# Minibinder variants against an alphaproteobacterial transglycosylase

The target was a transglycosylase from Alphaproteobacteria.

Target sequence: MGKVLAACIFMAAQTYGLPPAVLLGIYQIEAGRVGQEVGPNRNGSYDLGPMQINTIWVPELAAQWGVSAGTARHWLRDDPCTNVGVAAWILRTHLDETNDLSRAIAQYHSRTPHIGNGYKYRVIASMKKHGLVKTTR

Starting binder sequence: MTNEEKFEKFFEQIEKDFPEEFKLFVDILENGNFSVDLDGEQSEESKELEKQINELIEKWEKKLGKKYDFFKP

Predicted starting complex, target first:
Amino acid sequence: MGKVLAACIFMAAQTYGLPPAVLLGIYQIEAGRVGQEVGPNRNGSYDLGPMQINTIWVPELAAQWGVSAGTARHWLRDDPCTNVGVAAWILRTHLDETNDLSRAIAQYHSRTPHIGNGYKYRVIASMKKHGLVKTTR
Amino acid sequence: MTNEEKFEKFFEQIEKDFPEEFKLFVDILENGNFSVDLDGEQSEESKELEKQINELIEKWEKKLGKKYDFFKP
């Protein structure tokens, strides 16, 4: 993980009041690259950049940023700090809705419970493997 | 100039101006034990490491000018 991406993860965690370990865990599972575009998904969407942000968020981000959808998509795909910041914002949104970090991780991937829970378990398993979760000793 | 390029120039200047702080920053990023429990609570070590990182970045942003908008190019 590059120094720039790492710094953006910690600053996004501070900005949105999230544990840095969780954003690191999501990054480890998503494992995207700056400029990467993966898709199309079954609904025609794409996943963009280091945190694999789904393009379903583009219209809302474009409105918030006051730019075109094409510009918002470009920023998400090609700018690592923009990408990570949006990932943190998405996770915070789900955490605010659920008041449950585990459910928020699931919903980051999918609001469909069985799909989101599968993702959550992969994230948590990877985090345990990398020392990002300290459960029972 | 991309945010990645802004960050690279920023950290190049930090390494020049604050070499010992930059070494600490890199060590924390590469070797720090960041962790949460299953309820989402960070360990005390994780909280302290995050505090150190954030304090370094805040100091450096003040020295080199007001903070970049890291989330919007």
């Amino acid at each position: 993980m590059g120094k720039v991406l790492a710094a953006c993860i910690f600053m996004a965690a501070q900005t949105y009041g999230l544990p840095p370990a969780v954003l690191l865990g999501i990054y480890q599972i998503e494992a995207g690259r700056v400029g990467q575009e993966v898709g199309p998904n079954r609904n025609g969407s794409y996943d963009l950049g280091p945190m694999q942000i789904n393009t379903i968020w583009v219209p809302e981000l474009a409105a918030q940023w006051g730019v075109s959808a094409g510009t918002a998509r470009h920023w998400l795909r090609d700018d690592p700090c923009t990408n990570v910041g949006v990932a943190a914002w998405i996770l915070r949104t789900h955490l605010d809705e659920t008041n449950d970090l585990s459910r928020a991780i699931a919903q980051y991937h999918s609001r469909t419970p069985h799909i989101g829970n599968g993702y959550k378990y992969r994230v948590i398993a990877s985090m345990k493997k990398h020392g990002l979760v300290k459960t029972t000793r | 100039m991309t945010n990645e390029e802004k960050f690279e120039k920023f950290f190049e200047q930090i390494e020049k101006d604050f070499p010992e702080e930059f070494k600490l920053f890199v060590d924390i990023l590469e070797n720090g034990n960041f962790s949460v429990d299953l309820d989402g609570e960070q360990s005390e070590e994780s909280k302290e490491l995050e505090k150190q990182i954030n304090e370094l970045i805040e100091k450096w942003e003040k020295k080199l000018g007001k903070k970049y908008d890291f989330f919007k190019p």

All structures and mutation effects were inferred from computational predictions, not measured.

## 1. Positions 7 and 54

The binder was mutated from F to I at position 7 and N to T at position 54, and predicted affinity rose. In helix 1, I7 kept the phenylalanine's contacts with target V4 and C81 but gave up C8 and M11. In helix 3, T54 still met target Q14. Elsewhere, binder D37 gained a salt bridge to target K134. Neither mutation could be credited alone, and the variant became the reference.

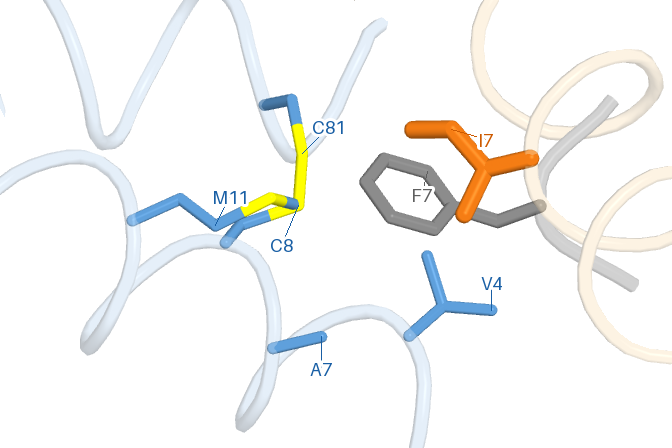
F to I at position 7, with the old side chain gray, the new one orange and target V4, A7, C8, M11 and C81 blue. Here and below, any dashes link polar atoms that lie close in one sampled model; a bond that most other predictions lack is treated as absent in the text.

## 2. Positions 3, 70 and 73

With N to F at position 3, F to Y at position 70 and P to M at position 73, computed binding went down sharply. In the reference, N3 had a backbone hydrogen bond to target D79, F70 lay against target M11 and C81, and P73 met target W75 and D79. The variant could not be placed reliably, leaving the cause unresolved.

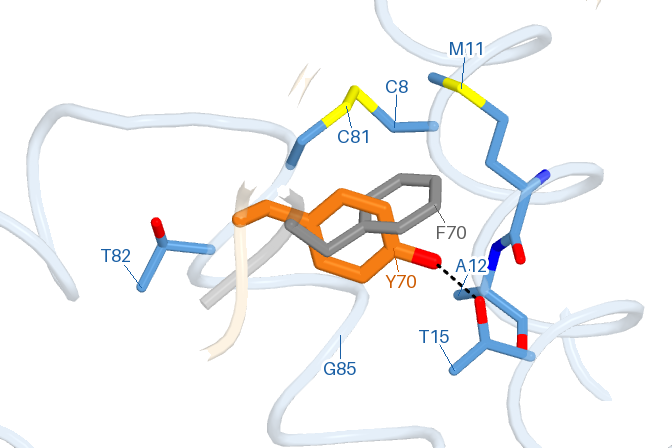
F to Y at position 70, with target C8, M11, A12 and C81.

## 3. Positions 3 and 70

Mutating N to K at position 3 and F to R at position 70 was predicted to impair binding severely. No dependable structure of the complex emerged. A charged arginine may have suited the nonpolar patch at target M11 and C81 poorly, but the lysine could also have contributed.

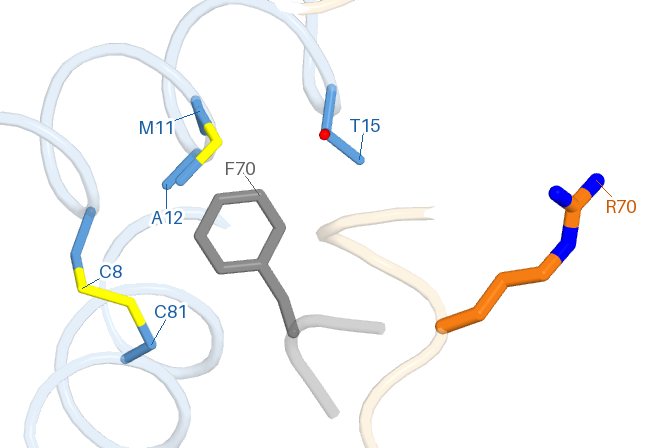
F to R at position 70, overlaid on the earlier design's pose, with target C8, M11 and C81.

## 4. Positions 50 and 53

E to I at position 50 and I to L at position 53 gave a far better predicted binder. In helix 3, I50 kept the glutamate's contact with target P20 and added target F10, which residue 53 touched before and after. Replacing a carboxylate with hydrocarbon beside these nonpolar residues plausibly helped, though the mutations were not separated. Both entered the reference.

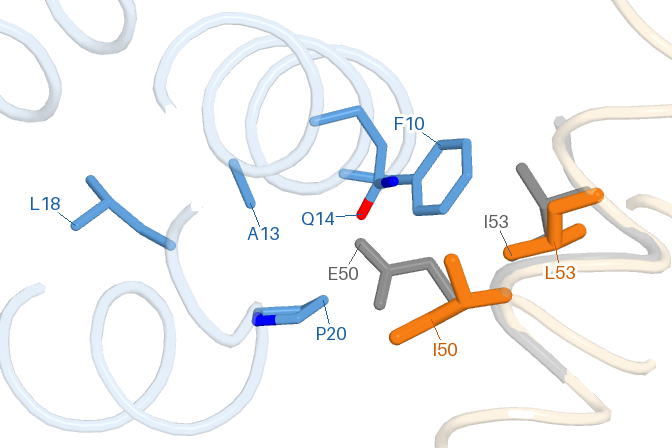
E to I at position 50 and I to L at position 53, with target F10, Q14 and P20.

## 5. Positions 34 and 72

After F to A at position 34 and K to R at position 72, predicted affinity fell steeply. The binder's loop residue F34 had rested on target P20, whereas alanine only grazed target A21 and L132. Residue 72 stayed against target W65, so the missing ring seemed the likelier cause.

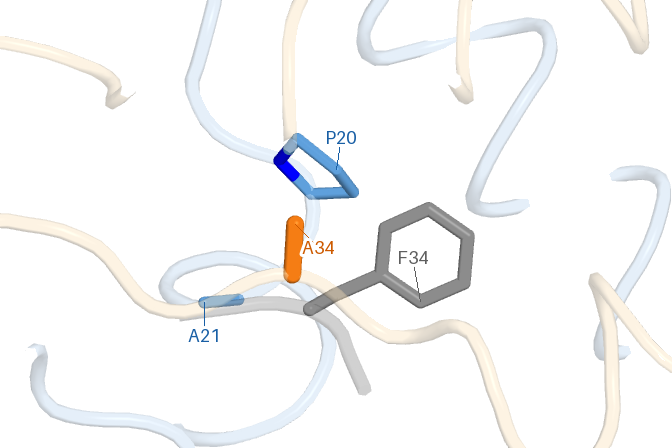
F to A at position 34, with target P20 and A21.

## 6. Positions 4 and 22

E to Q at position 4 and F to Y at position 22 left computed binding about level. Q4 stayed on target P80 and added a backbone hydrogen bond to target D79. In helix 2, Y22 hydrogen-bonded to target K3 where phenylalanine had packed against it. The new bonds brought no evident net benefit, and neither mutation was kept.

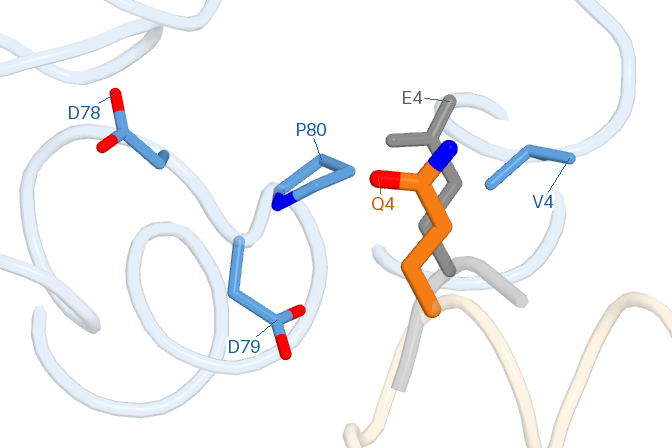
E to Q at position 4, with target V4, D78, D79 and P80.

## 7. Position 73

P to L at position 73 made little difference to predicted affinity. The binder's last residue moved from target W75 and T82 to target L61, W65 and W89, perhaps trading one patch for another of similar value. The reference was unchanged.

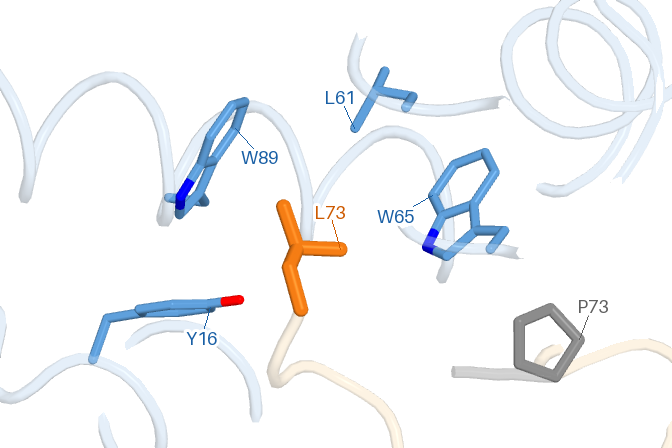
P to L at position 73, with the old binder overlaid on the new pose beside target Y16, L61, W65 and W89.

## 8. Positions 11 and 54

The variant with F to Y at position 11 and T to N at position 54 was a poorer predicted binder. Y11 retained target A7 but lost V4, and binder F22 came away from target K3. Residue 54 stayed at the fringe of the interface. The added hydroxyl may have been unwelcome against small nonpolar side chains.

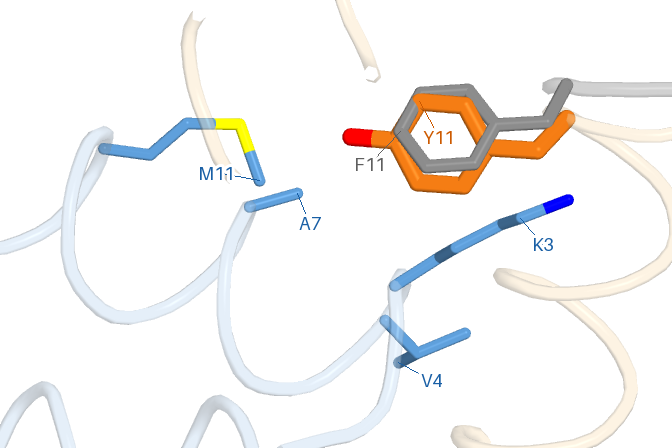
F to Y at position 11, with target K3, V4, A7 and M11.

## 9. Positions 33 and 35

Together, N to F at position 33 and S to M at position 35 were predicted to diminish binding greatly. N33 had skimmed target G131, while F33 found no lasting partner. M35 kept target L132 and K134 but lost the serine's contact with V133. The extra hydrophobic bulk apparently found no pocket and may have disturbed the binder's loop.

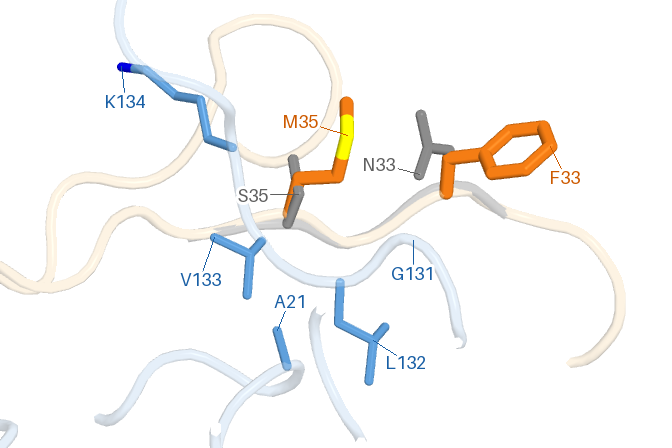
S to M at position 35 and N to F at position 33, with target G131, L132, V133 and K134.

## 10. Positions 41 and 70

With E to Y at position 41 and F to V at position 70, computed binding went down. Y41 lost the glutamate's marginal contact with target K134. The smaller V70 held target M11 but exchanged C81 for A12, and binder I57 lost target M11. Poorer coverage of that methionine was one possible explanation.

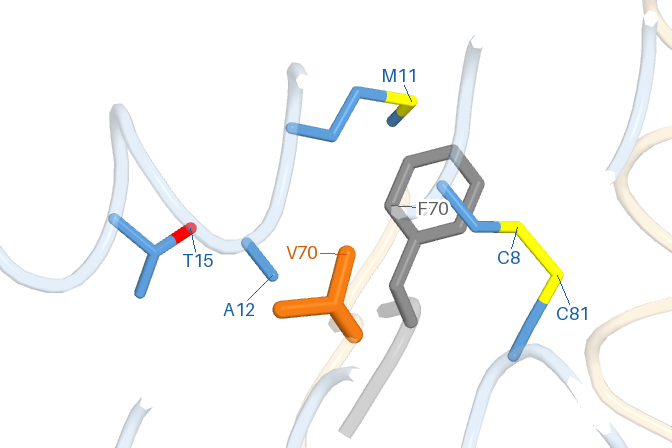
F to V at position 70, with target M11, A12 and C81.

## 11. Positions 43 and 50

S to N at position 43 and I to N at position 50 caused a large fall in predicted affinity. N43 retained little of the serine's contact with target K134. N50 still met target P20 but no longer F10, supporting the inference that a nonpolar side chain spanned those two better than a polar one.

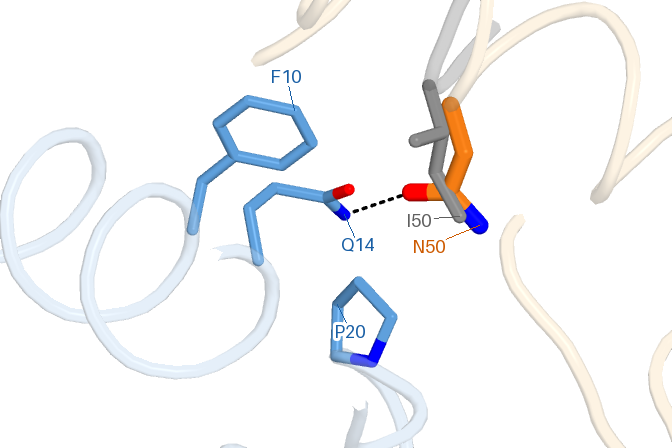
I to N at position 50, with target F10, Q14 and P20.

## 12. Positions 22 and 71

Mutating F to M at position 22 and F to V at position 71 was predicted to impair binding. M22 scarcely reached target K3, against which the ring had lain. V71 kept target G85 and added A12 and T15. Looser packing at target K3 may have mattered, but the contacts did not settle which mutation was costly.

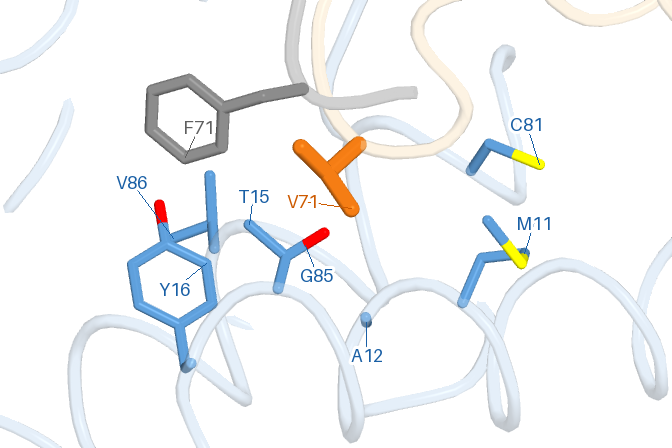
F to V at position 71, with target M11, A12, T15 and G85.

## 13. Positions 34 and 41

F to Q at position 34 and E to D at position 41 produced a much poorer predicted binder. Residue 34 shifted from target P20 to F10, while binder I50 lost target F10. D41 lacked even the glutamate's faint contact with target K134. Removing the ring at 34 was again the more plausible cause.

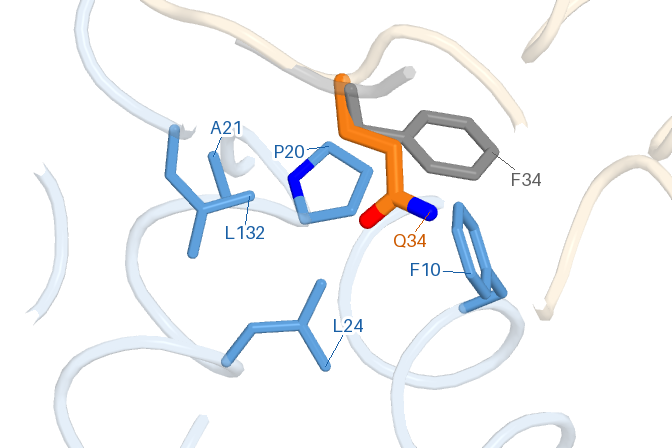
F to Q at position 34, with target F10, P20, A21 and L24.

## 14. Positions 36, 37 and 42

This variant carried V to N at position 36, D to E at position 37 and Q to G at position 42, and its predicted affinity fell heavily. In the reference, V36 touched target P19 and A21 and paired its backbone with target L132 and K134. D37 met target K134, and Q42 target P19. A polar residue at 36 might have undermined this anchor, but the modelled placement was too uncertain to tell.

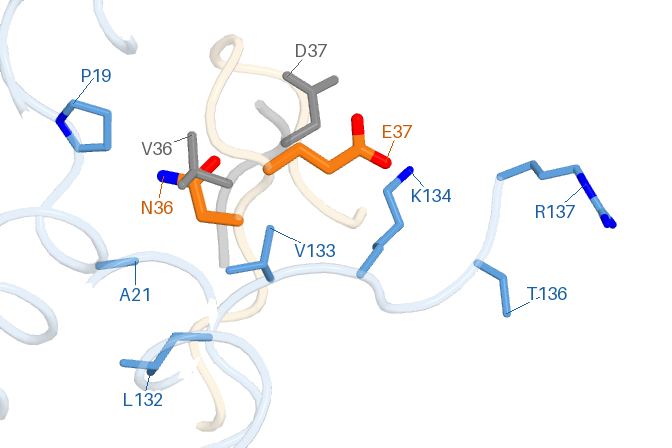
V to N at position 36 and D to E at position 37, with target P19, A21, L132 and K134.

## 15. Position 7

On its own, I to Y at position 7 was predicted to diminish binding. Tyrosine kept target V4 and C81, added P80 and hydrogen-bonded to D79, while binder N3 lost its hydrogen bond to target T82. The added contacts did not pay off. As in the first variant, the site seemed to prefer a compact aliphatic group to a ring.

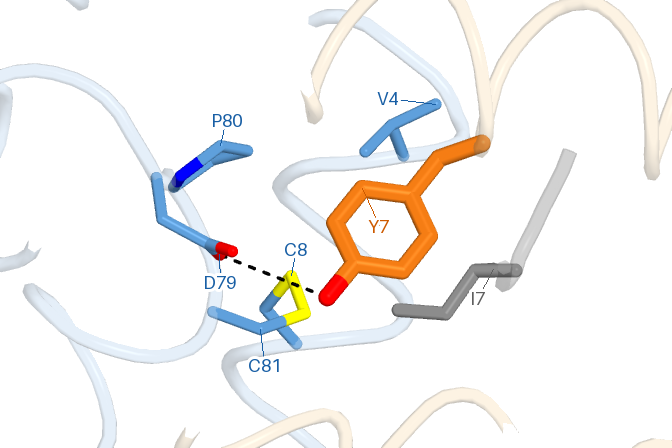
I to Y at position 7, with target V4, D79, P80 and C81.

## 16. Position 34

The single mutation F to W at position 34 was predicted to boost binding. Where phenylalanine had met only target P20, tryptophan spread across target F10, P20, A21 and L24. The larger ring probably covered this hydrophobic patch more fully, consistent with the losses in the alanine and glutamine variants. W34 joined the reference.

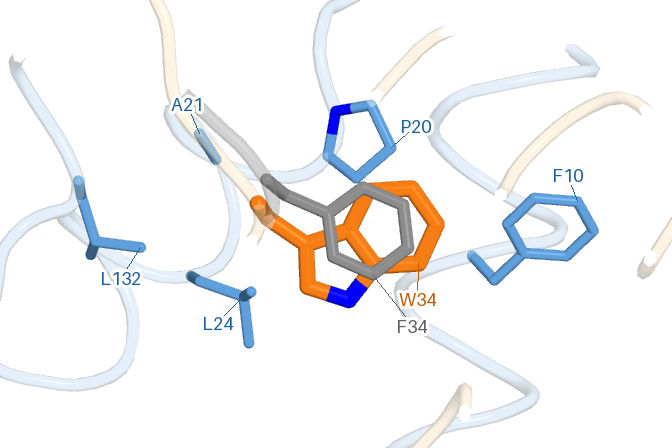
F to W at position 34, with target F10, P20, A21 and L24.

## 17. Positions 7 and 37

After I to R at position 7 and D to N at position 37, computed binding went far down. R7 formed a salt bridge with target D79 and kept C81 but lost V4. N37 gave up a weak contact with target K134. The salt bridge may not have repaid the cost of putting a charge in a largely nonpolar site.

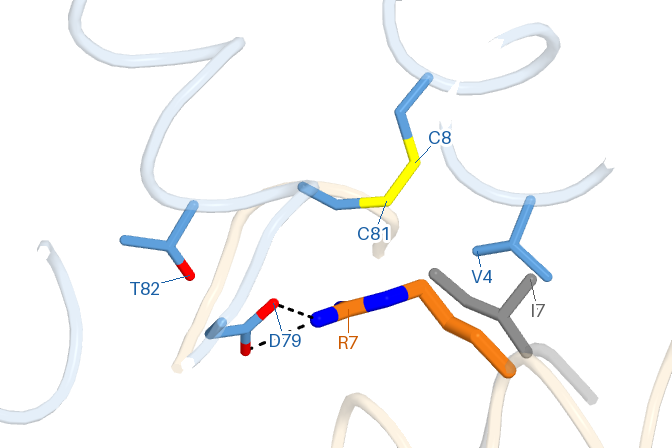
I to R at position 7, with target V4, D79 and C81.

## 18. Positions 3 and 22

With N to P at position 3 and F to Y at position 22, predicted affinity held roughly steady. P3 lay against target D79 as asparagine had, and proline is often tolerated in a helix's first turn. Y22 again replaced packing with a hydrogen bond to target K3. The reference stayed as it was.

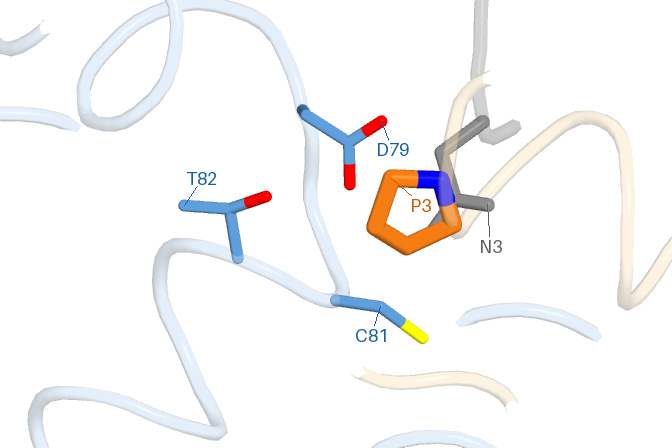
N to P at position 3, with target D79, C81 and T82.

## 19. Positions 3, 36 and 54

Combining N to P at position 3, V to I at position 36 and T to N at position 54 was predicted to improve binding. I36 preserved valine's backbone pairing and its contacts with target P19 and V22, and also reached target M127 and V133. N54 hydrogen-bonded to target Q14, whereas threonine had only brushed target F10. P3 remained against target D79. Fuller packing by I36 was a likely contributor, though no variant isolated it. All three mutations were kept.

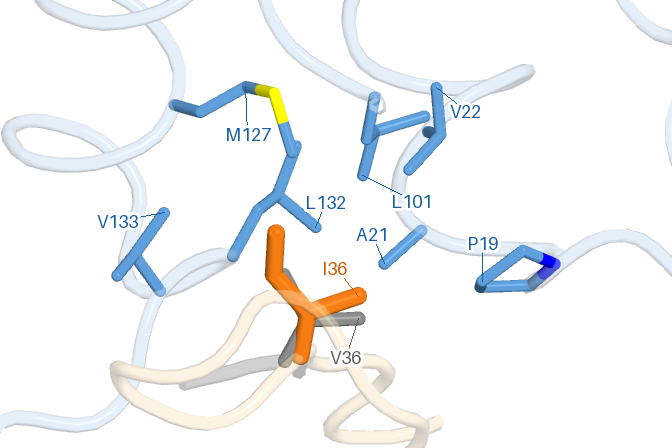
V to I at position 36, with target P19, V22, M127 and V133.

## The resulting design

Variant 19 was the best overall, a far better predicted binder than the start, with a confidently modelled interface. It differed by P3, I7, W34, I36, I50 and L53, as position 54 had returned to asparagine.

Final binder sequence: MTPEEKIEKFFEQIEKDFPEEFKLFVDILENGNWSIDLDGEQSEESKELIKQLNELIEKWEKKLGKKYDFFKP

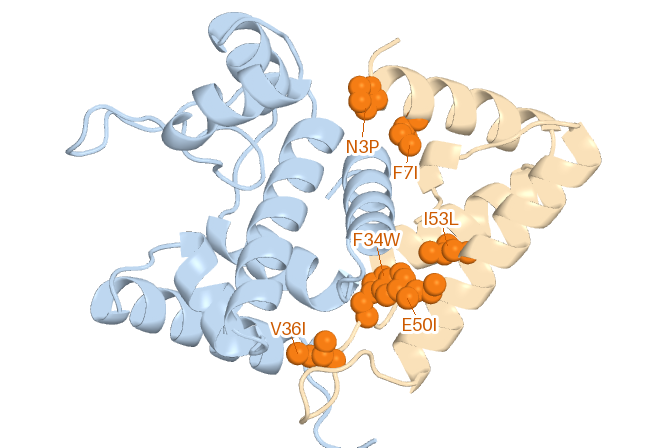
The final complex, with the target pale blue, the binder pale orange and side chains that differ from the start as orange spheres.

## What this target wants from a binder

The predictions favored nonpolar side chains sized to each site. The clearest evidence came from single mutations: a large aromatic at binder position 34, over target P20, A21 and L24, and a compact aliphatic at position 7, against target V4. Combined mutations also supported isoleucine at 50 with leucine at 53, around target F10, and isoleucine at 36, whose backbone paired with target L132 and K134.

Phenylalanines at binder positions 11, 70 and 71 appeared worth keeping, although they were only ever replaced alongside other mutations. Position 22 accepted either phenylalanine or tyrosine beside target K3. Proline at 3, glutamine at 4 and leucine at 73 were tolerated, and position 54 showed no consistent preference.

The predictions disfavored variants with arginine at 7 or 70, tyrosine at 7, a small or polar residue at 34, asparagine at 36 or 50, or added bulk at 33 and 35. New hydrogen bonds and salt bridges were no guarantee of better predicted binding, especially when nonpolar packing was lost with them.